The target is a Rikenellaceae protein containing an alpha galactosidase C-terminal beta sandwich domain.

Target sequence: MNTIRHWIAAAIFACIGSASWGQPSGTGNDDPCAAVRAALRQAGTDSANVVSFGNDELLACLRKGGNAMMLVDDTDAEIWGVGESGAKDDGWIAVFNKSTDTETVFVVSHEEMGLQTCPGNYALLDVLGDSPLRMGQEVKVKPRGVLFIRYRSLD

Starting design, a 67-residue minibinder: MNPGLVYMIRKIFLLQLGVEFPGISEETIEALAEDSKDIASESSTAEEFVEKSRAYFAEVREILRAQ

Predicted starting complex, target first:
């Protein structure tokens, strides 16, 4: 029991050099779930389902996701697409920036999300940032960072 | 649980630490990945896997913030 906590502390101390832990914080986003719920209502989605969309999408992906497909695997990026079981055009996209020092840009487009055969309107959520996205938006992904997108067809 | 989804979700948990703690070394991330590798196999449900993973990484965050 206490061994796990000691191991974690020891591993962190042994592997971490002396560092200044700074992260710029320009804004507090206190209502990301409200923004997602508003987008879903605009799409005609049942308000009871809004909670699951803006809440715990990692769990939803594990419970309802089909086979994960690797869309991109190159030196700088790893991108996965996951369809939602029982849904025609709903799912998730995970974008991993492999670079240690270079920010990358993910263009939220049908092609980049593997949806080139399913063009149309989608409600889009940046799950980890709790903020809506729009089709065509360019999203910056920090070095060694991750962007996790939930998409739901509005059609 | 689908192994590809488990891999992807584990990677999201691990990489989010790197965003929150930019100075964290790859060696530390790899050590955390090794220490947490059995959470999925020890979990009976997706709910248990996510709950245990969140608890594990919450402890990691507390340790990292205490520095």
């Amino acid at each position: 029991m206490n061994t796990i906590r000691h191991w974690i502390a020891a591993a962190i101390f042994a592997c971490i050099g002396s560092a200044s832990w700074g992260q710029p914080s320009g804004t507090g986003n206190d209502d990301p779930c409200a923004a997602v719920r508003a987008a879903l209502r605009q799409a005609g989605t049942d308000s009871a389902n809004v909670v699951s969309f803006g809440n715990d999408e990692l769990l939803a992906c594990l419970r309802k996701g089909g086979n994960a497909m690797m869309l991109v695997d190159d030196t700088d990026a790893e991108i996965w697409g996951v369809g939602e079981s029982g849904a025609k055009d709903d799912g998730w996209i995970a974008v991993f920036n492999k670079s240690t020092d270079t920010e990358t840009v993910f263009v939220v487009s049908h092609e980049e999300m593997g949806l080139q055969t399913c063009p149309g309107n989608y409600a889009l959520l940046d799950v980890l940032g709790d903020s809506p996205l729009r089709m065509g938006q360019e999203v910056k992904v920090k070095p060694r960072g991750v962007l996790f997108i939930r998409y739901r067809s509005l059609d | 649980m689908n192994p590809g989804l488990v891999y992807m979700i584990r990677k999201i948990f691990l990489l989010q630490l790197g965003v929150e703690f930019p100075g964290i070394s790859e060696e530390t991330i790899e050590a955390l990945a090794e220490d947490s590798k059995d959470i999925a196999s020890e979990s009976s449900t997706a709910e248990e896997f996510v709950e245990k993973s969140r608890a594990y990484f919450a402890e990691v965050r507390e340790i990292l913030r205490a520095q």

The site is a largely hydrophobic surface where a target helix (L58, L59, C61, L62) meets beta strands (W80, V82, A94, F96, F148), with charged D56, R63, E78 and R144 nearby. The binder lays helix 1 across it, while helix 3 leans on the target helix. None of these binders has been made or assayed; all structures and outcomes are computed. Each trial mutates the best design so far, called the reference.

## Trial 1: K11->W

Assuming the binder acquires K11->W, the complex is predicted to be less stable. In helix 1, K11 forms a salt bridge with target E78 and rests against F96. Tryptophan cannot keep that charge pair, a plausible cost, though the variant cannot be placed reliably enough to read its contacts.

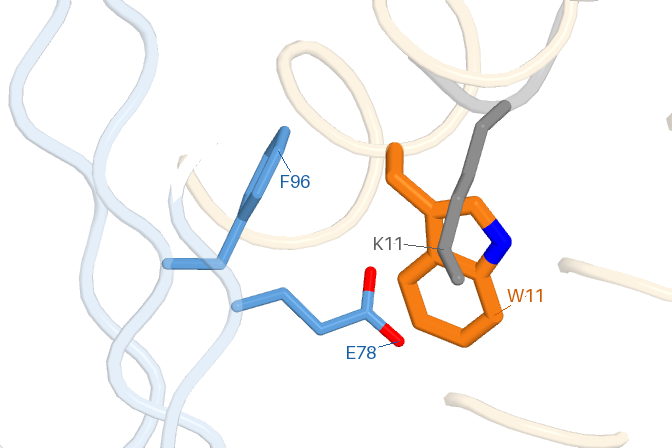
K11->W near target E78 and F96, with the old side chain gray, the new one orange and target residues blue. Throughout, dashed lines are the polar contacts of just the one model drawn; the text follows the consensus of the predictions, so the two can differ.

## Trial 2: I9->P

Relative to the reference, I9->P probably binds far worse. Binder I9 sits against target L58 and L62, and the variant has no trustworthy bound position. Proline lacks a backbone NH, so it may disrupt helix 1 as well as giving up hydrophobic contact.

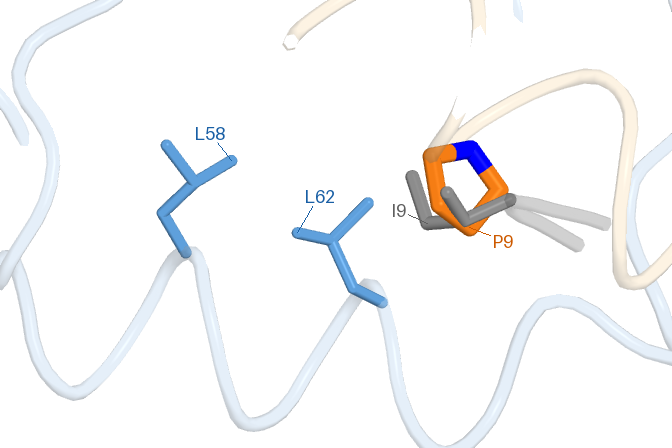
I9->P beside target L58 and L62.

## Trial 3: A31->W

A31->W in the binder: likely on par with the reference. In helix 2, A31 only grazes target W7 and A11, whereas tryptophan reaches V36, R37 and L40. The binder shifts, picking up contacts with target V146 and L128 and dropping others with W7 and I8. Gains and losses may cancel, and A31 stays.

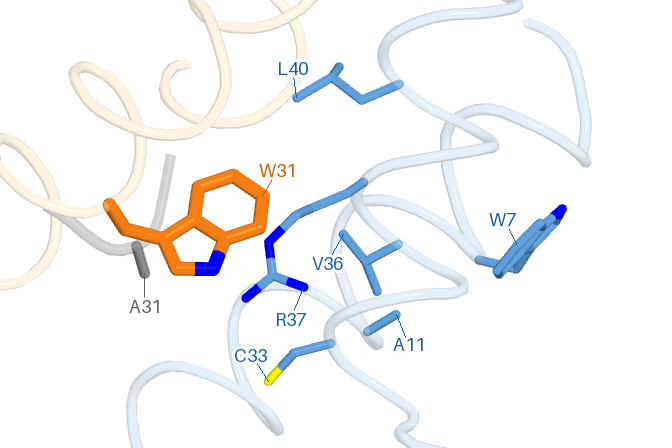
A31->W with target W7, A11, V36, R37 and L40.

## Trial 4: L15->F

I'd call L15->F a big winner for predicted binding. In helix 1, L15 touches only target F96; phenylalanine keeps that contact and adds K98, R144, G145 and V146. The larger ring appears to fill space between strand and loop that leucine leaves open. The binder also resettles, bringing its I12 against target V146 and losing contacts with target W7 and I8. This variant becomes the reference.

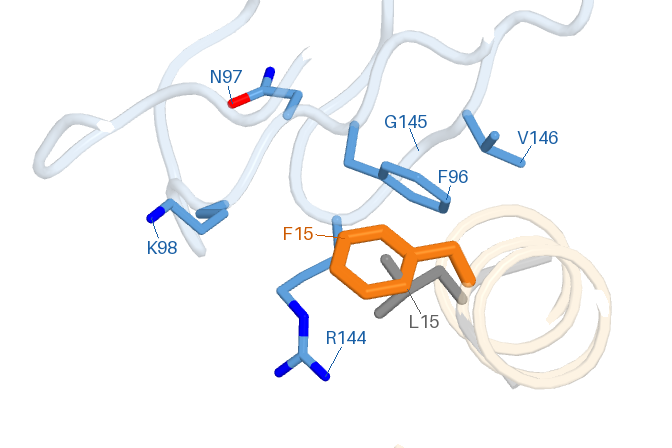
L15->F among target F96, K98, R144, G145 and V146, with the old binder overlaid on the new pose.

## Trial 5: K11->F

Mutation K11->F is predicted to underperform the reference. Phenylalanine still meets target F96, but loses lysine's packing and salt bridge with E78. Both aromatics tried here fare worse, suggesting that the positive charge matters.

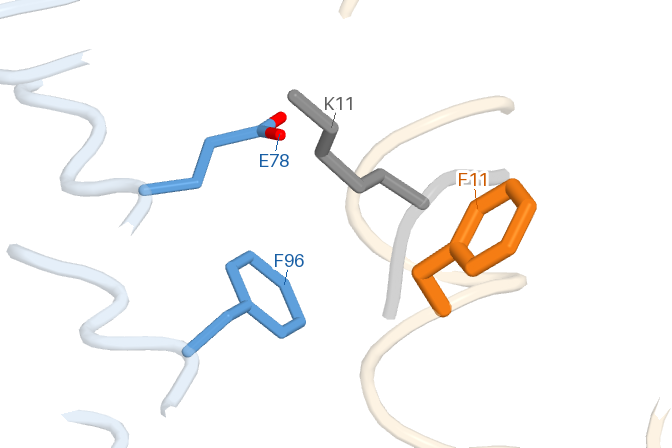
K11->F beside target E78 and F96.

## Trial 6: V6->F + I9->A + F15->L

If the binder acquires V6->F + I9->A + F15->L, the complex is expected to be far less stable. In the reference, V6 skims target L62, I9 presses against it, and F15 spans F96 and its neighbors. No dependable pose emerges for the variant. Undoing trial 4 probably hurts, but the three effects cannot be separated.

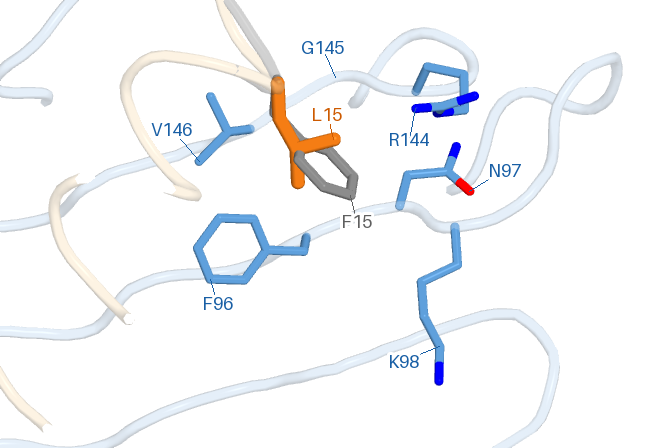
F15->L near target F96, K98, R144 and V146, with the variant overlaid on the earlier pose.

## Trial 7: R54->K

Relative to the reference, R54->K probably binds about the same. In helix 3, R54 now just brushes target N55. Lysine makes fuller contact there, and binder I63 gains contact with target I12. Keeping a long, positive side chain may explain the tie, and the mutation is not adopted.

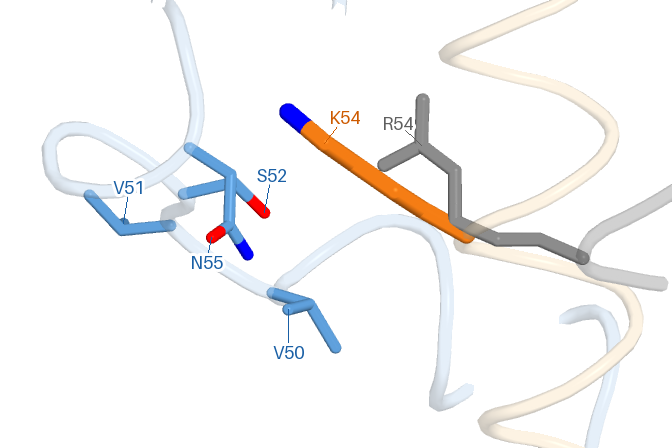
R54->K with target V50, V51, S52 and N55.

## Trial 8: L5->Q

L5->Q in the binder: likely a poorer binder than the reference. Early in helix 1, L5 nestles among target C61, L62, G65 and V82. Glutamine keeps those neighbors and hydrogen bonds to the backbone of C61, L62, G65 and G66. Presumably these bonds do not repay the cost of stripping water from an amide in a greasy pocket.

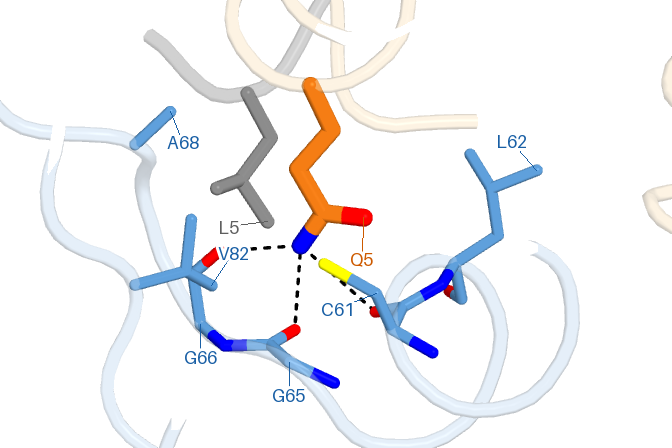
L5->Q among target C61, L62, G65, G66 and V82.

## Trial 9: L5->I + F15->L + Q16->Y

I'd call L5->I + F15->L + Q16->Y a heavy loser for predicted binding. I5 keeps leucine's partners, L15 retains only target F96, and Y16 gives up glutamine's contact with target L128 for a faint one with target V50. The binder also moves. Losing the F15 ring is a likely contributor, though it is not isolated here.

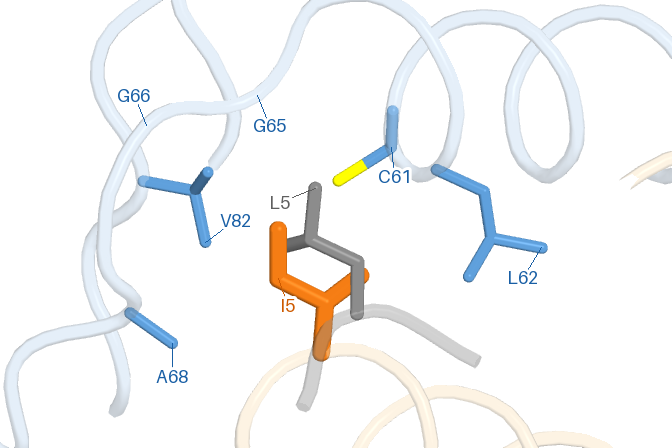
L5->I among target C61, L62, G65 and V82.

## Trial 10: E26->D

Mutation E26->D roughly matches the reference in predicted binding. Both acids form a salt bridge from helix 2 to target R144, despite a shift in pose, so side-chain length seems unimportant here. E26 stays.

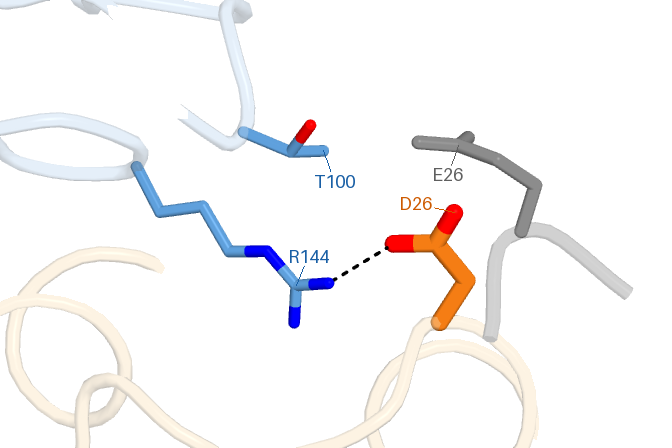
E26->D near target T100 and R144.

## Trial 11: L5->I + V19->S + K52->R

Assuming the binder acquires L5->I + V19->S + K52->R, the modelled complex is more stable. I5 occupies the same pocket as L5. S19 keeps valine's contact with target K142 but not G145, and position 52 has no lasting target contact before or after.

As the binder repositions, its N2 hydrogen bonds to the backbone of target G66, M8 reaches target F148, and F15 adds target N97, while M1 leaves target L62. Helix 1 may be better seated, but no single mutation can take the credit. All three pass into the new reference.

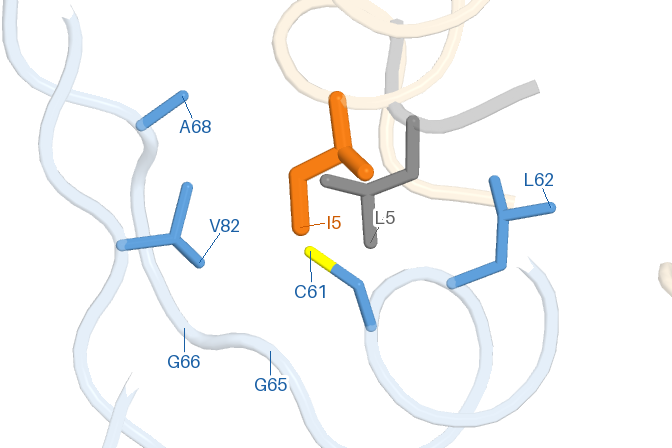
L5->I with target C61, L62, G65, G66 and V82.

## Trial 12: Q16->I

Relative to the reference, Q16->I probably binds about equally well. Either side chain lies against target L128. Binder M1 regains target L62, while binder M8 and I12 lose target F148 and L128 respectively. Extra hydrophobicity seems to buy nothing here, and Q16 stays.

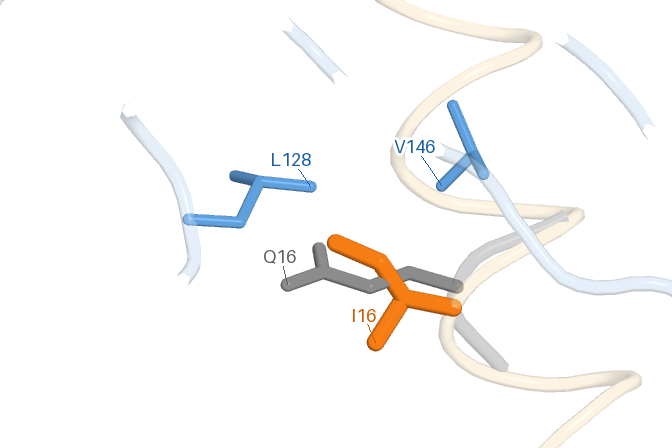
Q16->I near target L128 and V146, with the old binder overlaid on the new pose.

## Trial 13: E62->F

E62->F in the binder: likely level with the reference. Neither residue at this helix 3 position engages the target consistently, which probably explains why so drastic a swap matters so little. It is not kept.

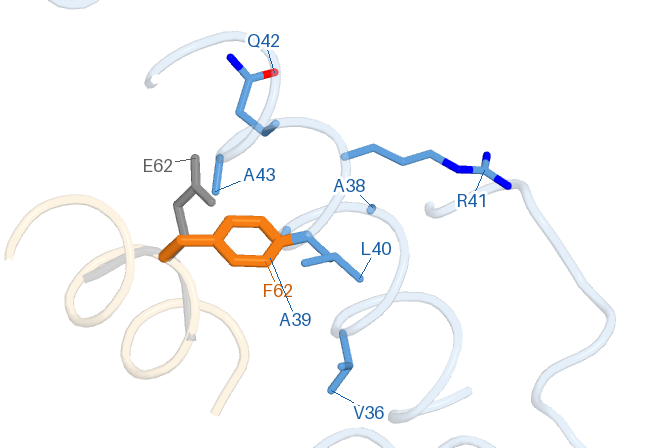
E62->F with target V36 and A38 through A43, with the old binder overlaid on the new pose.

## Trial 14: I5->F + I9->L + T45->S

I'd call I5->F + I9->L + T45->S a major loser for predicted binding. F5 and L9 keep their predecessors' target partners, and loop position 45 has no stable contact either way. Binder F13 loses target L58, while binder D38 gains a salt bridge to target R41. These contacts hardly explain so large a drop; a poorer shape fit at 5 or 9 is one possibility.

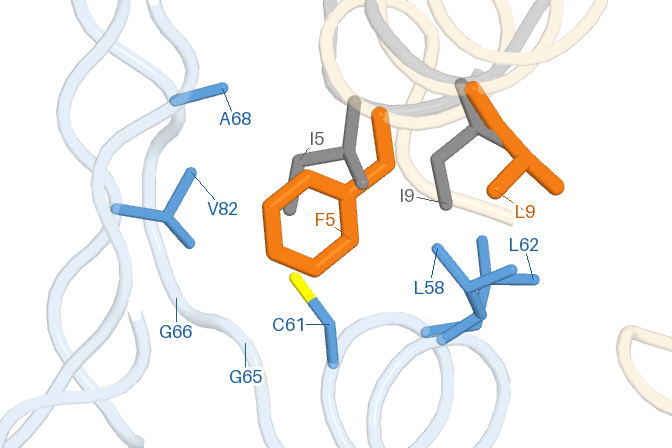
I5->F + I9->L near target L58, C61, L62 and V82, with the old binder overlaid on the new pose.

## Trial 15: M8->K + I12->L + F15->Q

The set M8->K + I12->L + F15->Q is predicted to fall far short of the reference. Binder M8 contacts target W80, V82, A94, F96 and F148; binder I12 contacts target L58, F96, L128, V146 and F148; and F15 covers the adjoining patch. The variant's placement is too uncertain to give contacts. Putting a charge and an amide into this hydrophobic center probably hurts, though each mutation's share is unknown.

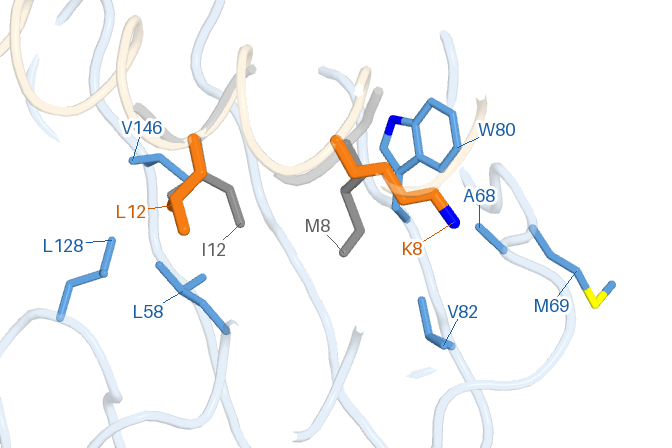
M8->K + I12->L near target L58, W80, V82, L128 and V146, with the variant overlaid on the earlier pose.

## Trial 16: S19->V + F21->K + V50->A

If the binder acquires S19->V + F21->K + V50->A, the complex is expected to be less stable. Position 19 still touches target K142, and loop position 21 has no persistent contact either way. Binder V50 lightly touches target D56, L58, L59 and L62, and alanine only the last two. The pose changes and F15 loses target N97, but the contacts point to no clear cause.

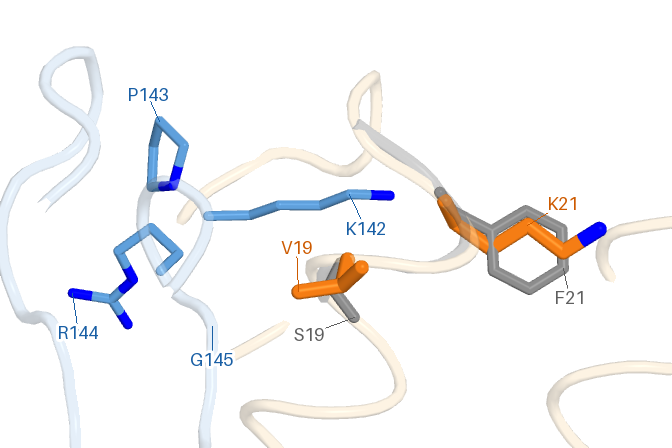
S19->V + F21->K near target K142 through G145, with the old binder overlaid on the new pose.

## The resulting design

The best design comes from trial 11 and carries L5->I + L15->F + V19->S + K52->R. It is predicted to bind far better than the start, with a confidently modelled interface.

Final sequence: MNPGIVYMIRKIFLFQLGSEFPGISEETIEALAEDSKDIASESSTAEEFVERSRAYFAEVREILRAQ

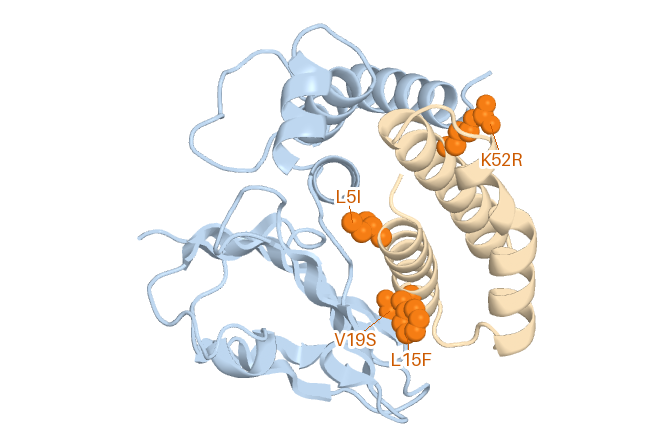
The final complex, with the target pale blue, the binder pale orange and side chains that differ from the start as orange spheres.

## What this target wants

The predictions favor a hydrophobic face on binder helix 1. That means leucine or isoleucine at 5 for the pocket between target L62 and V82, M8 and I12 over the strands, and I9 against target L58 and L62. The clearest gain comes from phenylalanine at 15, reaching from target F96 to R144, G145 and V146.

At the edge, they favor lysine at 11 opposite target E78. The final model also pairs binder E47 and R54 with target R63 and D56. The single mutations tried at binder 16, 26, 31, 54 and 62 make little predicted difference.

The predictions argue against proline at 9, glutamine at 5 and aromatics at 11. Phenylalanine at 5, alanine or leucine at 9, and charged or polar residues at 8 and 15 also look risky, though that evidence comes only from combined mutations.